# A nanobody against a bulb-type lectin domain-containing protein

A glutamate sits in a loop of the target, ringed by side chains of the starting nanobody and flanked by a patch of leucines and isoleucines. The target is a bulb-type lectin domain-containing protein from Flavobacteriaceae.

Target sequence: MECVEINPAGNFDSWESTKLWELQKKPISDSLGQKLLFENGNVRVWEVVLLPNERLPFRKSNADCCWISMTRGLAISRANNGKITLIRLKKGDTTFWQSENDPTIFDLENIGEQLLLFHIMEFKSVGTESARFEGNHF

Starting nanobody: EVQLVESGGGLVQAGESLRLSCAASGSIASMSIVGWYRQPPGKQREGVAAIYKYDFIDYAESVKGRFAISKANAKNTVYLQMNSLRPEDTAVYYCKVRRGRTDYWGQGTQVTVSS

The predicted pose of the binder on its target:
Amino acid sequence: MECVEINPAGNFDSWESTKLWELQKKPISDSLGQKLLFENGNVRVWEVVLLPNERLPFRKSNADCCWISMTRGLAISRANNGKITLIRLKKGDTTFWQSENDPTIFDLENIGEQLLLFHIMEFKSVGTESARFEGNHF
Amino acid sequence: EVQLVESGGGLVQAGESLRLSCAASGSIASMSIVGWYRQPPGKQREGVAAIYKYDFIDYAESVKGRFAISKANAKNTVYLQMNSLRPEDTAVYYCKVRRGRTDYWGQGTQVTVSS
């Protein structure tokens, strides 16, 4: 996976006004993906499907997660700190994101010519009793 | 709704250069993709060079360092400078633009490179 910064953090002057308005004014989703594929006590697995020129609107990441690209392609991601990143994807590219106290708010836009398909594994917080059993395979 | 007319193709010898032009009937400044594609004899159409959103430029590996894509928004024209041409560059070259979710293609211009 190749990432290129095309707009630095802190610089909102270069943003399209519609994206800045959405970030500031619209409700922000807690769902990492478009479709929930699986959920148990430990994880959620999400799907994102973006046709060329489609966009995943701003959402927040509240948990550790792993993004797996099922396709090659080209995307842009805007973050709430003002950073805009161009992302070149290969099939199987895998990225881990560790959650922070201030959750990251981001979008994703397919600027390429191919369909983008991601699977996202969201890792739920572990309670005290669940933490005692994490290393036990039975 | 967008019409594209390619020009500048022809027959050249290996090592020579050609410049292709693609004139659009509408504004190219708002297009999400403007690019050049080619169809070699007996093969599928393949990407050559494209300008994406935010002026990001990408090339096929086989043409990197030899070909250069550019655009003149004021003239609604996309260019492909092709240097150090090789016989394997022989193809019909097509211009494409994308507006919204729709691709518009030109009719193509023949480029033939003899050894």

Numbering runs sequentially along each chain and follows no antibody scheme. The glutamate is the target's E113, met by the binder's I33, Y37, Y52 and K96. Nearby, the aromatic residues of CDR2 cover target I6, L74, I76 and L86, while binder K53 and D58 pair with target E109 and R88, respectively.

Every structure and outcome here comes from computational prediction, and nothing is measured in a lab. Each variant is made by substitution in the incumbent, the best binder design so far, and is compared with it.

## The rim and the glutamate loop

Q: How does G100Y, in CDR3, compare with the starting design?

A: It ranks about level, so the glycine stays. Binder G100 makes a backbone hydrogen bond to target N53, whereas the tyrosine only grazes that residue. Neither the lost bond nor the added ring seems to count for much.

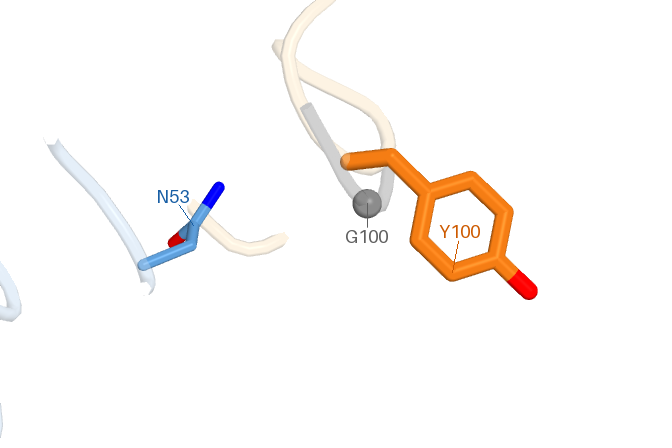
Close-up of G100Y with target N53, showing the old side chain in gray, the new one in orange and the target in blue. Only one of the repeated predictions is pictured each time, with dashes for its possible hydrogen bonds; the text counts only contacts that most of the models share.

Q: What happens when I33L in CDR1 is combined with Y52F in CDR2?

A: The ranking hardly moves, and neither substitution is kept. Leucine rests against target E113 as isoleucine does. Phenylalanine lacks the hydroxyl for a hydrogen bond to E113, but it stays on target L74 and also meets G112. That bond therefore looks dispensable here.

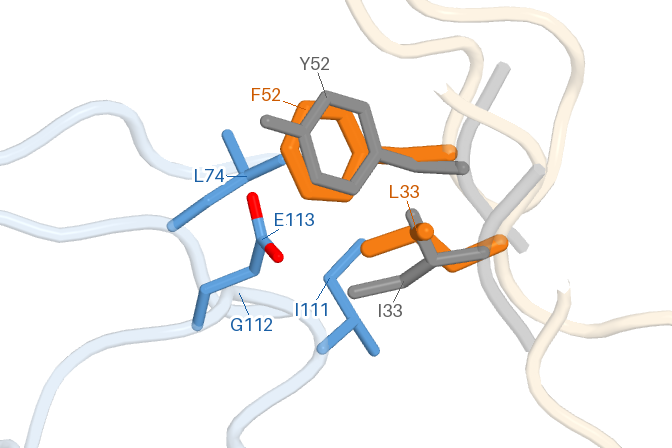
I33L and Y52F with target L74, I111, G112 and E113.

Q: How does the design fare with threonine at both positions, I33T and Y52T?

A: It roughly ties with the incumbent, which remains in place. Binder T33 lies against target E113 and hydrogen-bonds to it, while T52 loses its own bond to E113 but still touches target L74.

The neighbours shift too. Binder Y54 trades target I6 for I111, and binder R98 reaches target P52. Binder Y37 stops packing against target E113, and binder F56 leaves target L74. These gains and losses may cancel out.

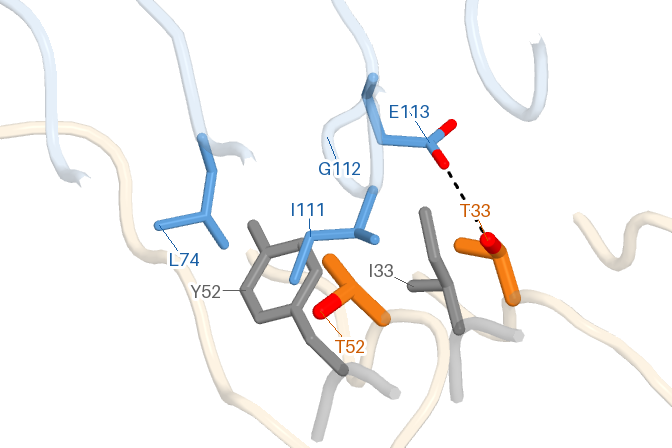
I33T and Y52T with target L74, I111, G112 and E113.

## The CDR2 face and its neighbouring loops

Q: What does D58S, in CDR2, do to the ranking?

A: The variant ranks far lower and is dropped. Binder D58 forms a salt bridge with target R88, and with serine there the nanobody can no longer be placed reliably on the target. Serine is shorter and uncharged, which suggests that the charge pair anchors this side of the interface.

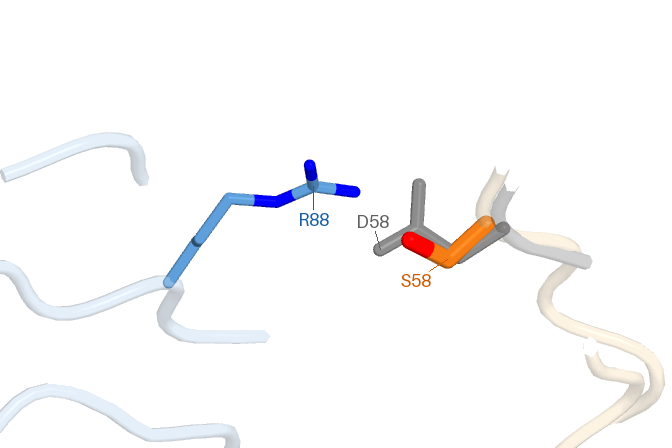
D58S with target R88.

Q: Where does G100L, back in CDR3, rank?

A: It comes out about even, and the incumbent stands. The hydrogen bond to target N53 survives, since leucine offers a backbone just as glycine does. Its side chain finds no new partner.

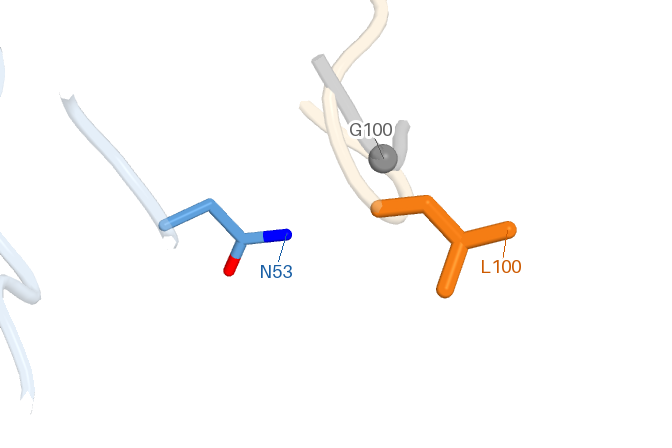
G100L with target N53.

Q: What comes of pairing I33M with Y52F?

A: This pair underperforms in silico by a wide margin and is discarded. In the incumbent, both positions touch target E113 and position 52 also covers target L74, but the variant has no dependable predicted pose.

Y52F is tolerated alongside leucine at binder position 33, so the comparison points to methionine, at least in this pairing. Its longer, more flexible chain may settle poorly against E113, though no contacts are available to confirm this.

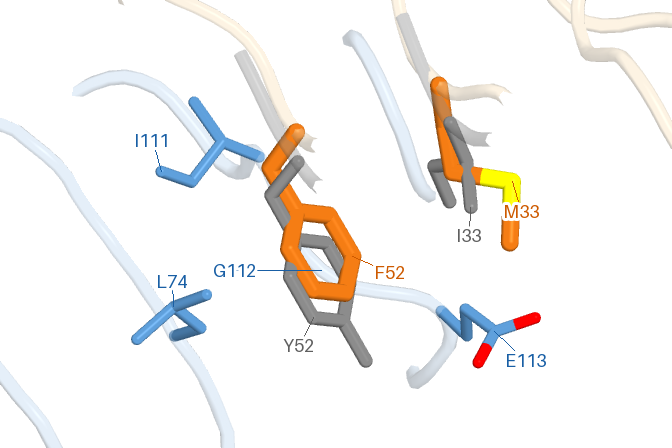
I33M and Y52F with target L74, I111, G112 and E113.

Q: How does the CDR2 substitution F56L perform?

A: It is on a par with the incumbent and is not adopted. Binder F56 lies across target L74, L86 and R88. Leucine keeps L86, gives up the others and picks up target I6. An aliphatic side chain can apparently serve this greasy patch about as well as the ring.

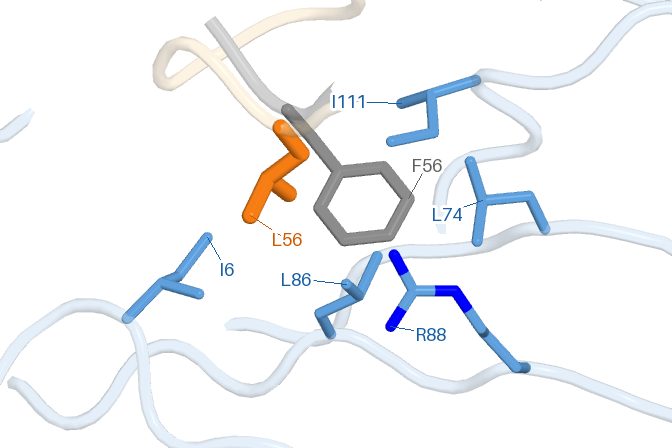
F56L with target I6, L74, L86, R88 and I111.

## The base of CDR3 and the edge of CDR1

Q: What is the effect of D103P, late in CDR3?

A: The variant ranks higher and becomes the incumbent. Neither aspartate nor proline makes lasting contact with the target, and the only change at the interface is that binder F56 comes off target R88. The contacts do not explain the gain. Proline restricts the backbone and may steady CDR3 in a useful shape, or removing the negative charge may help.

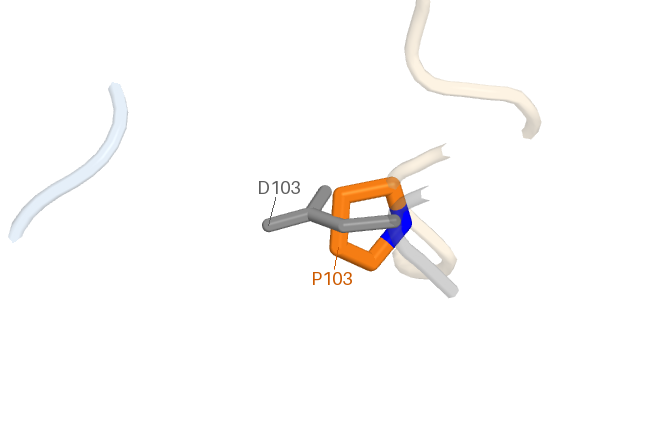
D103P, with no target residue near enough to be drawn.

Q: With P103 now in the binder, how does K96T at the start of CDR3 compare?

A: It ranks far lower, so the lysine is retained. Binder K96 forms a salt bridge with target E113, which the short, neutral threonine cannot reproduce, and the prediction no longer settles on a trustworthy pose. The glutamate appears to need a positive partner at this position.

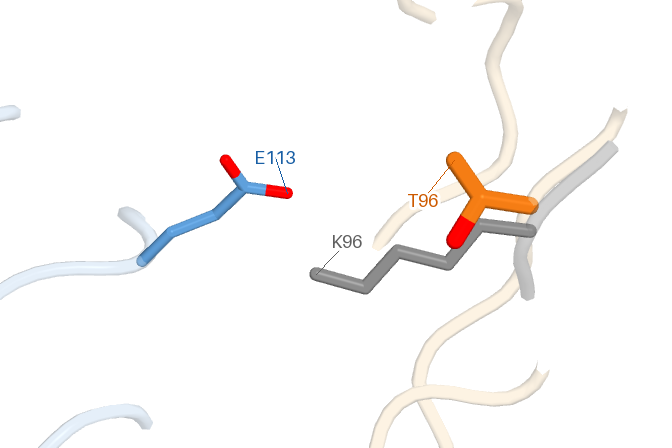
K96T with target E113.

Q: What follows from S32N, in CDR1?

A: The rank is essentially unchanged, and serine stays. Both side chains merely brush target N53, so exchanging one small polar residue for another probably alters little at this edge.

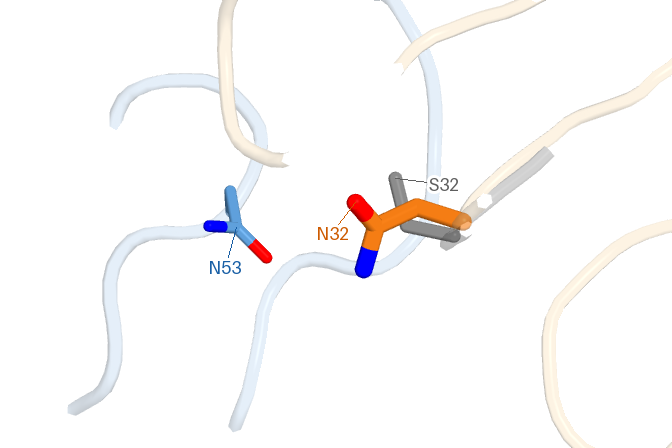
S32N with target N53.

## From the hydrophobic patch to the CDR3 tip

Q: Where does F56T, in CDR2, place the design?

A: It underperforms the incumbent in silico and is set aside. Binder F56 covers target L74 and L86, while threonine reaches only L86. A new contact between binder R101 and target E54 does not make up the difference. Given that leucine is tolerated here, threonine is probably too small or too polar for the patch.

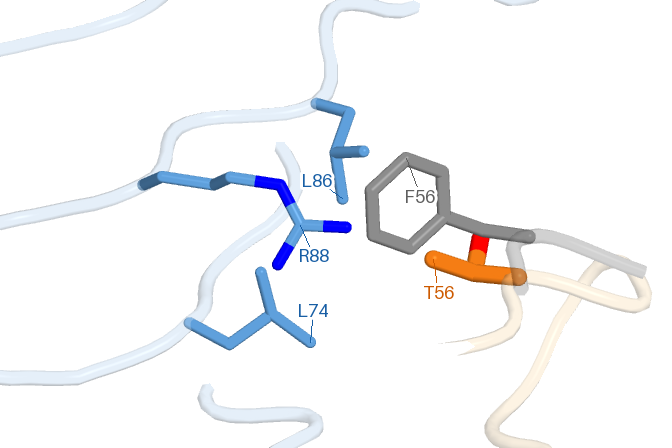
F56T with target L74, L86 and R88.

Q: How do I33Y and F56Y fare together?

A: They outperform the incumbent in silico, and both are carried forward. Each tyrosine keeps its predecessor's partners, with binder Y33 against target E113 and binder Y56 on target L74 and L86.

The contact changes lie elsewhere. Binder R98 now rests on target P52 and E113 and forms a salt bridge with E113, while the framework's Y37 loses both its hydrogen bond and its packing there. Binder K53 is also no longer close to the like charge of target R78. Better charge pairing could account for the gain, but neither substitution can be credited alone.

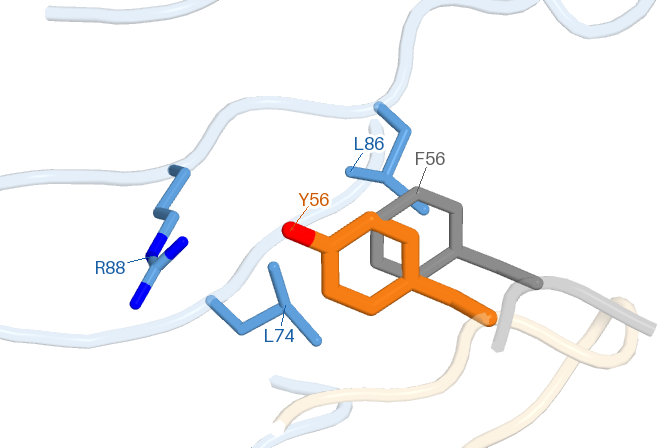
F56Y with target L74, L86 and R88.

Q: What does exchanging basic residues in CDR3, R101K, do?

A: The lysine variant ranks higher and takes over as incumbent. By this stage binder R101 both lies against target E54 and forms a salt bridge with it. Lysine keeps the packing without the bridge, so the contacts offer no clear reason for the improvement. Evidently, losing a modelled salt bridge does not always cost rank.

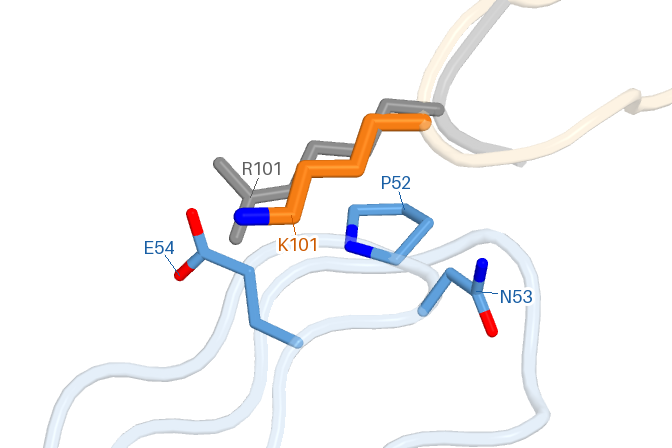
R101K with target P52, N53 and E54.

Q: How does the design respond to Y33W, in CDR1?

A: It underperforms heavily in silico, and the tyrosine stays. Tryptophan still sits against target E113, binder K53 gains packing on target E109, and binder K64 is no longer near the like charge of target R88. None of this explains the drop. The bulkier indole may fit poorly beside the glutamate, which a simple tally of partners would miss.

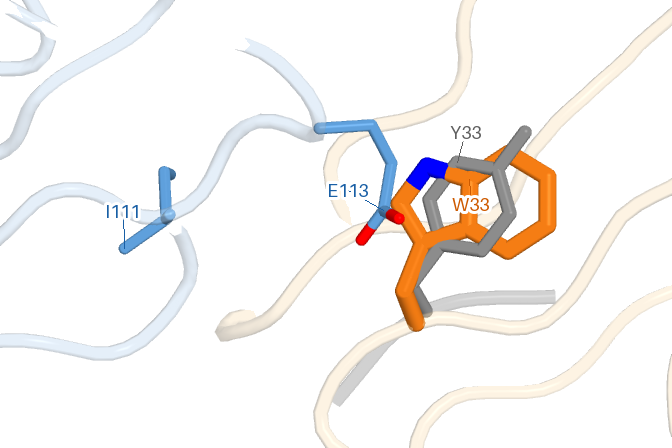
Y33W with target I111 and E113.

Q: What happens when G100D puts an acid into CDR3?

A: The variant ranks about the same and is not kept. Aspartate preserves the backbone hydrogen bond to target N53. Binder K64 again loses its closeness to target R88, with no evident benefit. As with tyrosine and leucine, the side chain at position 100 seems to matter little.

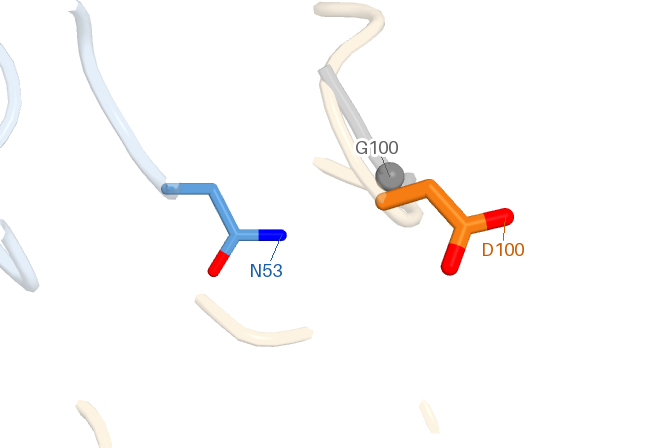
G100D with target N53.

## The interface as a whole

The best design is the incumbent established by R101K, carrying I33Y, F56Y, R101K and D103P. It ranks far higher than the start, and its interface is predicted with confidence.

Final nanobody: EVQLVESGGGLVQAGESLRLSCAASGSIASMSYVGWYRQPPGKQREGVAAIYKYDYIDYAESVKGRFAISKANAKNTVYLQMNSLRPEDTAVYYCKVRRGKTPYWGQGTQVTVSS

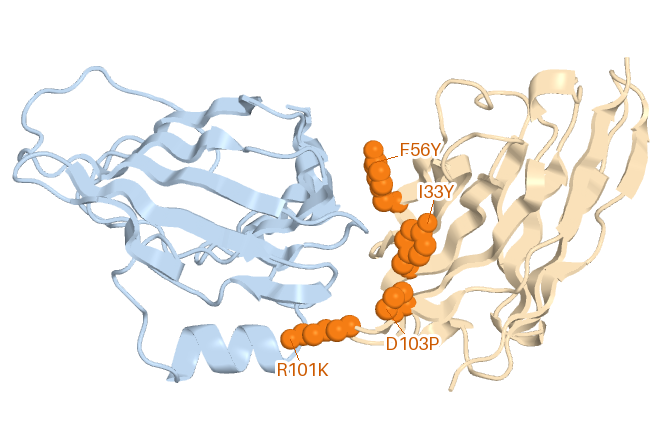
The whole final complex, with the target in pale blue, the binder in pale orange and the side chains that differ from the start as orange spheres.

The predictions favor a binder that pairs with the charges on either side of the hydrophobic patch. Lysine at binder position 96 meets target E113, and aspartate at 58 meets target R88. A small neutral residue at either position ranks far lower. Binder R98 adds a salt bridge to target E113, and binder K53 pairs with target E109, though neither position is tested by substitution.

On the patch itself, the predictions favor hydrophobic cover from CDR2. Binder Y52 lies on target L74 and G112, binder Y54 on target I6 and I76, and binder Y56 on target L74 and L86. Position 56 suits an aromatic ring or leucine, and threonine is best avoided there. Position 52 accepts phenylalanine or threonine in some pairings.

Binder position 33, against target E113, is selective in a way that size alone does not explain. Tyrosine is favored when it comes with Y56, while tryptophan, or methionine together with F52, ranks far lower.

At the binder's margins, positions 32 and 100 are indifferent to the substitutions tried. The predictions prefer lysine to arginine at 101 and proline to aspartate at 103, so positions that add no new contact with the target also deserve attention.